The target is a PepSY domain-containing protein from the bacterium Massilia. The site in question is a stretch of beta sheet, flanked by helices and by a loop rich in positive charge near the end of the chain.

Target sequence: MIAGALIAVLSGAACANPVHMTLAKMTQTKRKAALGEAVTDAGIKCIGIKRAIYQGSDERDTALWSARCVDGRLFAVEIDSDAQGTTRVQRCKSRKRGASNCKFKGRF

The binder is an antibody Fv, which starts as: VH: EVQLVESGGGLVQPGRSLRLSCTASGFTLSKYWMDWVRQAPGKGLEWVAEINHFDDVIHTEYAESVKGRFTISRDDSKSIVYLQMNSLRTEDTALYYCTRERLKTESGGYYFITDVWGKGTTVTVSS VL: DIQMTQSPSSVSASVGDRVTITCRASQSIDDDLNWYQQKPGKAPKLLIYKASTLQSGVPSRFSGSGSGTDFTLTISSLQPEDFASYFCQQDYFQPITFGGGTKVEME

Folding the sequences together gives this model.
């Protein structure tokens, strides 16, 4: 769903993940809105994204964004490197002592 | 070939400043968290700082032993990571490594591994 | 901070020997333990992550085991290129912390 809104033309460089690169170049306000739409499109109500951080890309160039909803819920948003930017959203589960299945950086 | 090359180390007196550089090649710096890790003579490794950023926010963290004195930064257009070290102390004497952290994804979780290290640059703080 | 205690601090061994190095965490870290090899004057190299998973390109003579607080790196048949220092590192609690290292020396 992000891919339909995030068509990018990147000049001068090969683009391994075009939808991610478009997201990365957005203003913070637009990026939070796009990630919020991804969460909502996954069937999860989130009024707004409070904080989002790019966590990195894996060996397949799938980009991972951490996103915290204003209600405190934490999400992992995966964006694949295909032209459409196939997007998957997972809720991160809390464990004792703040441990999580999502070991995000940046004090997230 | 993926490579990290540190430079800028040397012998300095306590209280002085030094800036380390880490030149990255073979990968896109902006896709990764980058760290500095140090090893004092005869001691174990100690994490020093981490950096990533997108948008107008820089995401950095520091070890308590260097907070307020060291600043990590980067210039993605030059593929360089920096460590500005102010108010140096003798206990900052170490071999300083630049490292890359790679995201690993697997069923049910996300975590990082440190998959690339430079050879390090030596900082000696001595009167 | 979580202390990581390695033993032994050094071991003298010959080519062909089985070498076992241990690492203990001061608290449970599940399987979030990594092993590194470092040769003098060279960059550290990741060998094993998540306690037992070999990094790409690492020979099968290296193996890791353990969970919780007690972890082991084993070299089943030491080769000449394996004389090096080895470090464990936990990735469960911030800040990440490293073991003190084990130097594997030629006898």
């Amino acid at each position: 769903m992000i891919a339909g809104a995030l068509i990018a033309v990147l000049s001068g460089a090969a683009c391994a993940n075009p939808v991610h690169m478009t997201l990365a170049k957005m203003t913070q306000t637009k990026r939070k809105a796009a990630l919020g739409e991804a969460v909502t499109d996954a069937g999860i109500k989130c009024i707004g994204i409070k904080r989002a951080i790019y966590q990195g890309s894996d060996e397949r160039d799938t980009a991972l964004w951490s996103a915290r909803c204003v209600d405190g819920r934490l999400f992992a948003v995966e964006i694949d490197s295909d032209a459409q930017g196939t997007t998957r959203v997972q809720r991160c589960k809390s464990r004792k002592r703040g441990a999580s299945n999502c070991k995000f950086k940046g004090r997230f | 070939e993926v490579q990290l090359v540190e430079s800028g180390g040397g012998l300095v007196q306590p209280g002085r400043s030094l800036r380390l550089s880490c030149t990255a090649s073979g990968f896109t710096l902006s896709k990764y968290w980058m760290d500095w890790v140090r090893q004092a003579p005869g001691k174990g490794l100690e994490w020093v700082a981490e950096i990533n950023h997108f948008d107008d926010v820089i995401h950095t963290e520091y070890a308590e032993s260097v907070k307020g004195r060291f600043t990590i930064s980067r210039d993605d257009s030059k593929s360089i990571v920096y460590l500005q070290m102010n108010s140096l102390r003798t206990e900052d004497t170490a071999l300083y490594y630049c490292t890359r952290e790679r995201l690993k994804t697997e069923s049910g979780g996300y975590y990082f591994i440190t998959d690339v290290w430079g050879k390090g640059t030596t900082v000696t703080v001595s009167s | 901070d979580i202390q990581m205690t390695q033993s032994p601090s050094s071991v003298s061994a010959s080519v062909g020997d089985r070498v076992t190095i241990t690492c203990r965490a001061s608290q449970s870290i599940d399987d979030d333990l990594n092993w590194y090899q470092q040769k003098p004057g060279k960059a550290p190299k990741l060998l094993i992550y998540k306690a037992s998973t070999l990094q790409s390109g690492v020979p099968s003579r290296f193996s890791g085991s353990g969970s919780g607080t007690d972890f082991t790196l084993t070299i089943s048949s030491l080769q000449p290129e394996d004389f090096a220092s080895y470090f464990c590192q936990q990735d469960y609690f911030q800040p990440i912390t490293f073991g003190g290292g084990t130097k594997v020396e030629m006898e």

Heavy- and light-chain residues carry the prefixes H: and L:, and unprefixed residues belong to the target. Numbering is sequential along each chain and follows no antibody scheme. All structures and binding outcomes here are computed, not measured. Each mutant is built on the best design so far, called the reference, and compared with it.

Does H:G109Y/H:F112S raise, lower or preserve binding to the target? It is predicted to lower it. Both positions lie in CDR-H3, where H:G109 grazes N101 and the H:F112 ring rests against Q55 and K105. The mutant cannot be placed reliably on the target, so its contacts are unknown. Serine may give up useful packing, or tyrosine may crowd the loop, but the effects cannot be separated.

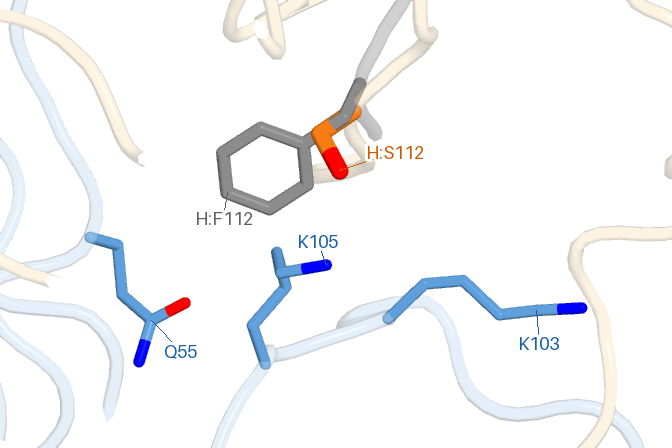
H:F112S near Q55, K103 and K105, with the old side chain in gray, the new one in orange and target residues in blue. Each close-up shows one of several predicted models, with close polar atoms joined by dashes; the text goes by what most predictions agree on, which may be fewer bonds.

What is the consequence of H:Y110D? Reduced binding, according to the prediction. This CDR-H3 tyrosine lies against L64, A76, E78, C102 and F104 and hydrogen-bonds to E78, while its backbone pairs with those of N101 and K103. No dependable structure emerges with aspartate. A short acid probably cannot cover this largely nonpolar patch, and it would bring negative charge close to E78.

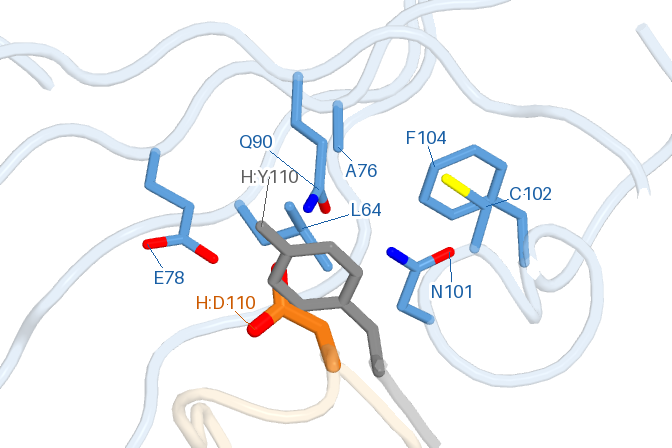
H:Y110D among L64, A76, E78, C102 and F104.

Is H:F112W a poorer binder than the reference? Yes, it is modelled as a poorer one. Tryptophan keeps an aromatic ring where phenylalanine meets Q55 and K105, yet the mutant's placement is uncertain. One reading is that the broader double ring is the wrong shape for this space.

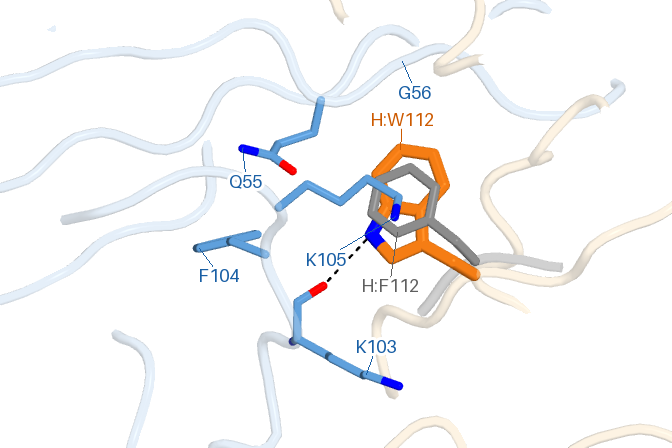
H:F112W beside Q55, G56, F104 and K105.

Suppose H:K31I is introduced: what happens to binding? It is expected to weaken. In the reference, this CDR-H1 lysine forms a salt bridge with D61. The new contacts are unresolved, but isoleucine has no charge to offer an aspartate, so losing that pairing is a plausible cause.

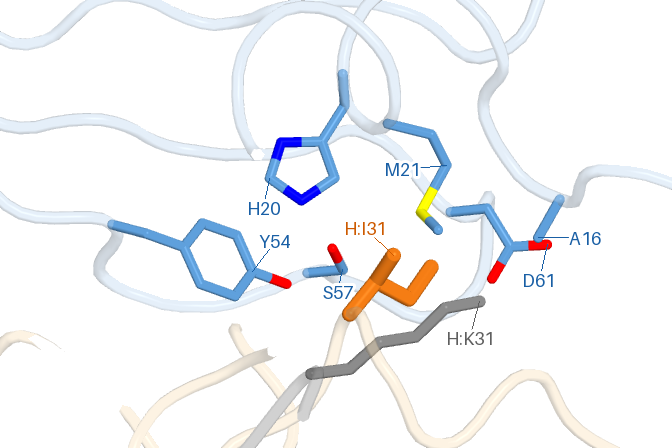
H:K31I with H20, Y54, S57 and D61.

What happens to binding in the H:W33Q mutant? The prediction is that it goes down. The CDR-H1 tryptophan hydrogen-bonds to the Q55 backbone and presses against K105. With glutamine, the binder finds no clear position. An amide can still donate a hydrogen bond, but it probably cannot match the ring's geometry or give the lysine a broad face to lie on.

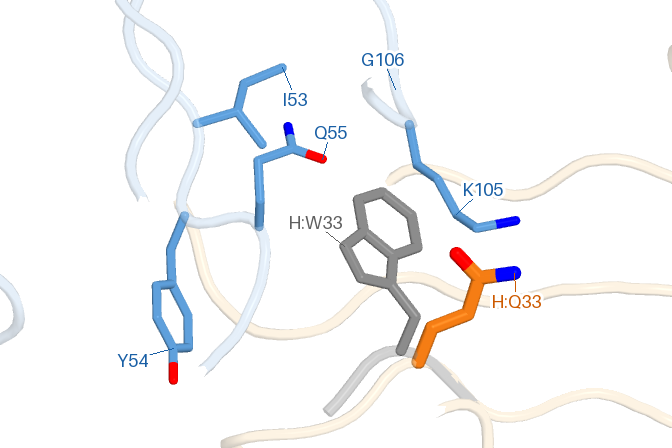
H:W33Q near Y54, Q55, K105 and G106.

Does H:K31F/H:H59M improve recognition of the target? No, predicted recognition worsens. The first edit removes the charge that pairs with D61, and the second replaces a CDR-H2 histidine resting on I53. The modelled complex is too uncertain to show what either replacement does. The result fits a preference for lysine at H:31, though methionine's share is unknown.

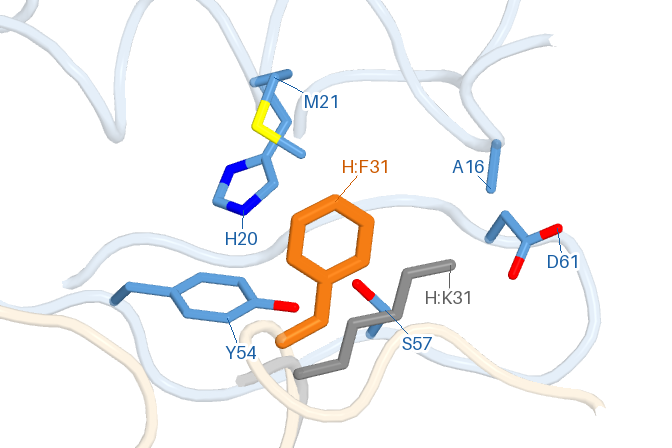
H:K31F with H20, Y54, S57 and D61.

Does L:Y92R raise, lower or preserve binding? It roughly preserves it in the model. The CDR-L3 tyrosine only brushes R95 and K103. Arginine gains a hydrogen bond to the G98 backbone, but puts its positive charge near R95, and the salt bridge from L:D30 to R95 disappears. The gain and the costs may cancel, and the starting design remains the reference.

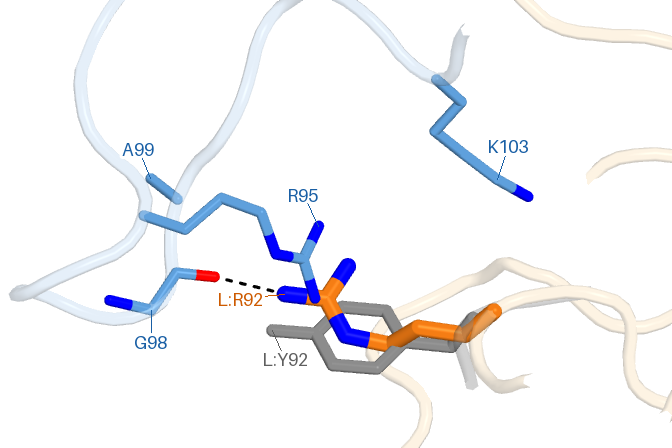
L:Y92R beside R95, G98, A99 and K103.

What does H:L103Y/H:Y110F mean for binding? A predicted reduction. In CDR-H3, H:L103 fits against G56, S57 and L64, and the H:Y110 hydroxyl bonds to E78. The mutant yields no trustworthy arrangement. Tyrosine might be too bulky for the leucine's place, and phenylalanine lacks the hydroxyl, so either edit or both could be responsible.

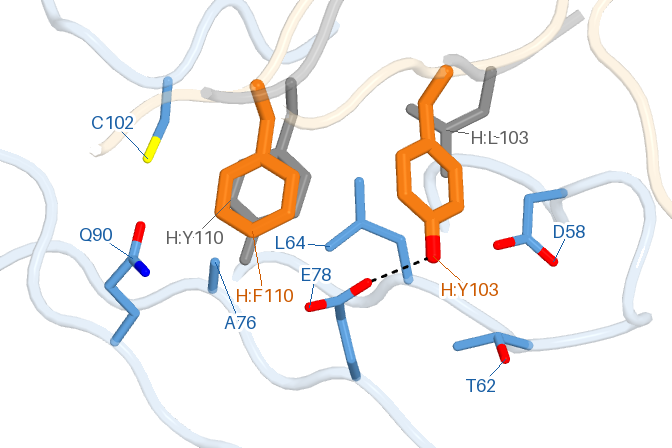
H:L103Y/H:Y110F among D58, L64, A76, E78 and Q90.

Is H:D55G a poorer binder than the reference? No, it is predicted to be a better one. The CDR-H2 aspartate has no consistent target contact, and glycine merely skims A24. The clearer changes are elsewhere: neighbouring H:D56 gains a salt bridge with R31, while L:D30 loses its bridge with R95. Glycine's small size and backbone freedom may let the loop settle against the target's helix. This mutant becomes the reference.

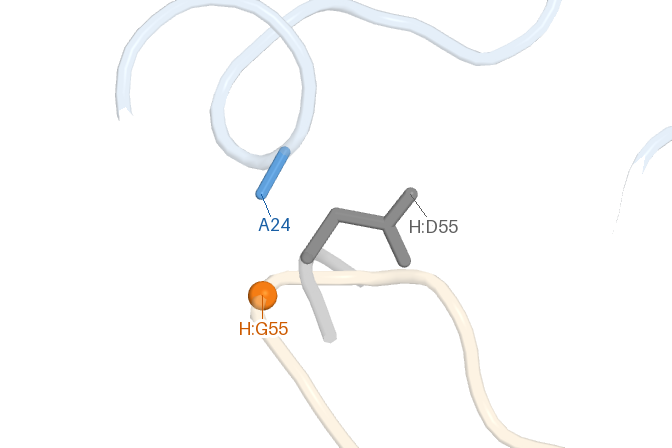
H:D55G near A24, with the old binder laid onto the new pose.

Suppose H:S30I is added: what becomes of binding? The model suggests little change. Serine at this CDR-H1 position makes only glancing contact with Y54, and so does isoleucine. The extra nonpolar surface apparently finds little to cover, and the edit is not kept.

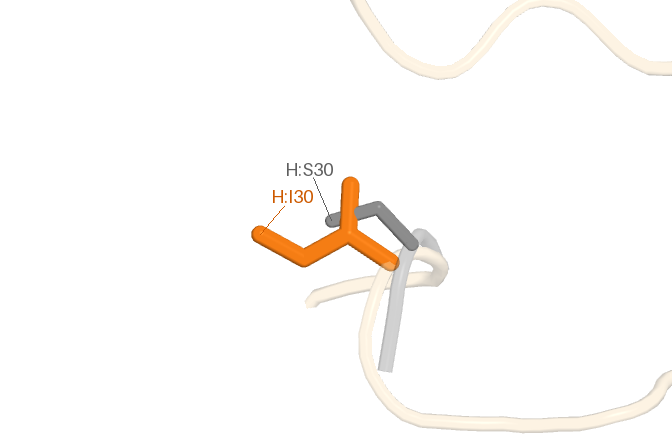
H:S30I, with no target residue close enough to be drawn.

What happens to binding with H:G108A/H:Y110L? Computed binding goes down sharply. H:G108 touches N101 lightly, whereas H:Y110 covers the patch around L64 and A76 and, in this reference, hydrogen-bonds to E78 and Q90. The mutant has no reliable bound structure. Leucine lacks both ring and hydroxyl, a likely cost, although alanine could also restrict the bend of CDR-H3.

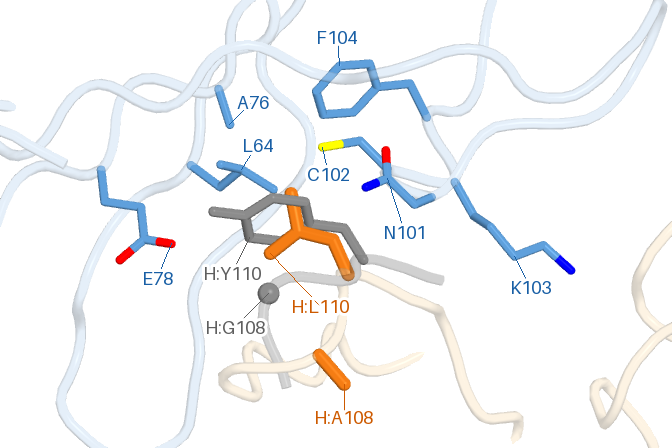
H:G108A/H:Y110L near L64, A76, E78, N101 and K103.

Does H:V57D/H:G109N confer improved recognition? Yes, modelled recognition improves. In CDR-H2, a valine that scarcely reaches R31 becomes an aspartate that lies against Q28 and hydrogen-bonds to it. Asparagine at H:109 stays at the fringe of N101, as glycine does. Elsewhere, H:E101 loses a salt bridge with K105, and L:K50 comes near the like-charged K103. The Q28 bond is a tempting explanation, but neither edit is tested alone. Both pass into the reference.

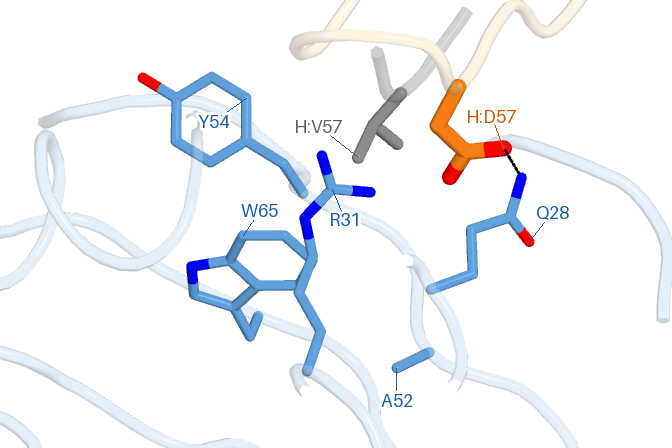
H:V57D beside Q28, R31, Y54 and W65.

Does H:F54L raise, lower or preserve binding? It is predicted to more or less preserve it. The CDR-H2 phenylalanine nestles among H20, L23, A24, R31, Y54 and W65, of which leucine retains A24, Y54 and W65. H:Y110 also loses its bond to Q90. In return, H:W33 reaches G106, H:E101 regains its bridge with K105, and H:T105 hydrogen-bonds to D58. These shifts may offset the smaller footprint. The reference keeps phenylalanine.

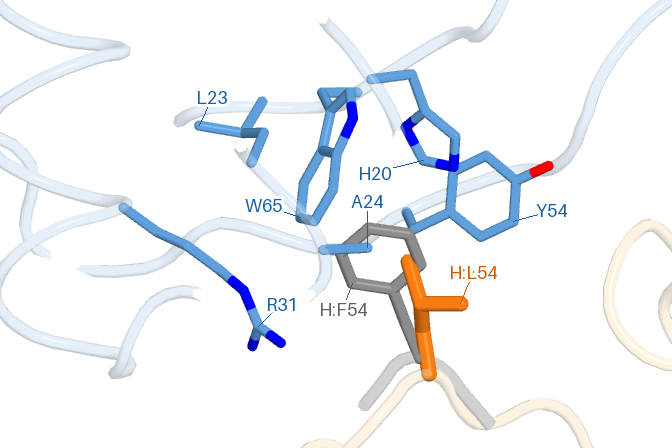
H:F54L among H20, L23, A24, R31, Y54 and W65.

What is the consequence of H:F112Y? Enhanced binding, as modelled. Tyrosine keeps the ring's contact with Q55 and K105 and adds hydrogen bonds to the side chain and backbone of Q55. Beyond the edit, H:W33 meets G106 and H:T105 settles against D58 with a hydrogen bond, while H:Y110 gives up its bond to Q90. The hydroxyl seems to satisfy nearby polar groups without widening the ring as tryptophan does. The edit joins the reference.

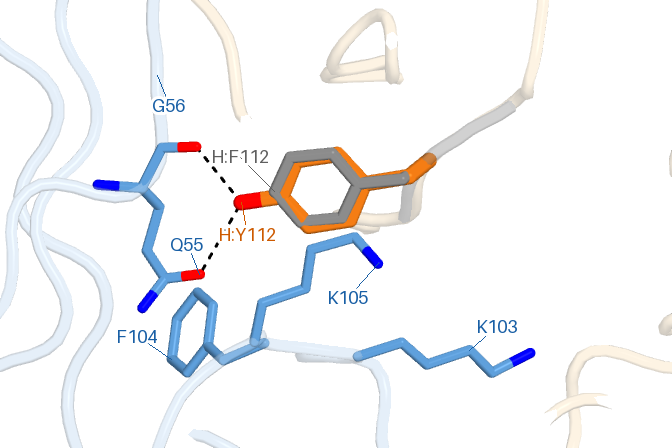
H:F112Y beside Q55, G56, F104 and K105.

Is H:G55D a poorer binder than the reference? Yes, it is predicted to be far poorer. Glycine lightly touches A24 and R31, and the restored aspartate only grazes R31. However, neighbouring H:F54 loses contact with H20 and L23, and L:Y92 loses a backbone hydrogen bond with G98. As in the opposite swap, this position appears to act indirectly, by changing how CDR-H2 sits.

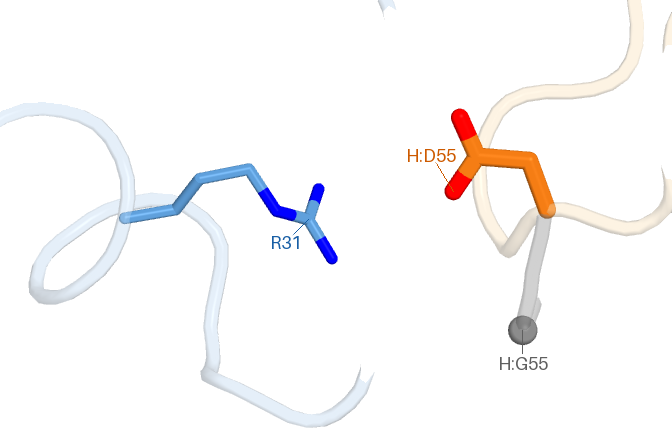
H:G55D near R31, with the old binder laid onto the new pose.

The best design overall carries H:D55G/H:V57D/H:G109N/H:F112Y. It is predicted to bind far better than the start, and its interface is modelled with confidence.

Final sequence: VH: EVQLVESGGGLVQPGRSLRLSCTASGFTLSKYWMDWVRQAPGKGLEWVAEINHFGDDIHTEYAESVKGRFTISRDDSKSIVYLQMNSLRTEDTALYYCTRERLKTESGNYYYITDVWGKGTTVTVSS VL: DIQMTQSPSSVSASVGDRVTITCRASQSIDDDLNWYQQKPGKAPKLLIYKASTLQSGVPSRFSGSGSGTDFTLTISSLQPEDFASYFCQQDYFQPITFGGGTKVEME

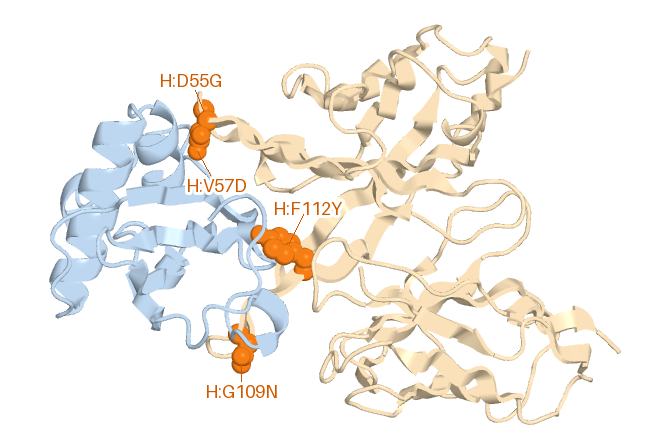
The whole final complex, with the target in pale blue, the binder in pale orange and side chains that differ from the start as orange spheres.

So what does this target want from a binder? In CDR-H3, the predictions favor tyrosine at H:110, covering L64 and A76 while bonding to E78, and tyrosine at H:112, resting on K105 while bonding to Q55. Leucine at H:103 adds packing against the sheet. In CDR-H1, they favor tryptophan at H:33 against Q55 and K105, and a positive charge at H:31 facing D61.

In CDR-H2, they favor glycine at H:55 next to a hydrophobic side chain at H:54, where phenylalanine and leucine fare about equally. Aspartate at H:57, facing Q28, is supported only together with asparagine at H:109. The final model also pairs binder acids with the target's basic residues: H:D56 with R31, H:E50 with K105, H:E61 with R107, L:D32 with K103 and L:D91 with R97. No mutant tests those pairs directly.

The edits tried at H:30 and L:92 bring no clear gain. The predictions argue against aspartate at H:55 or H:110, tryptophan at H:112, glutamine at H:33 and a nonpolar replacement for the lysine at H:31.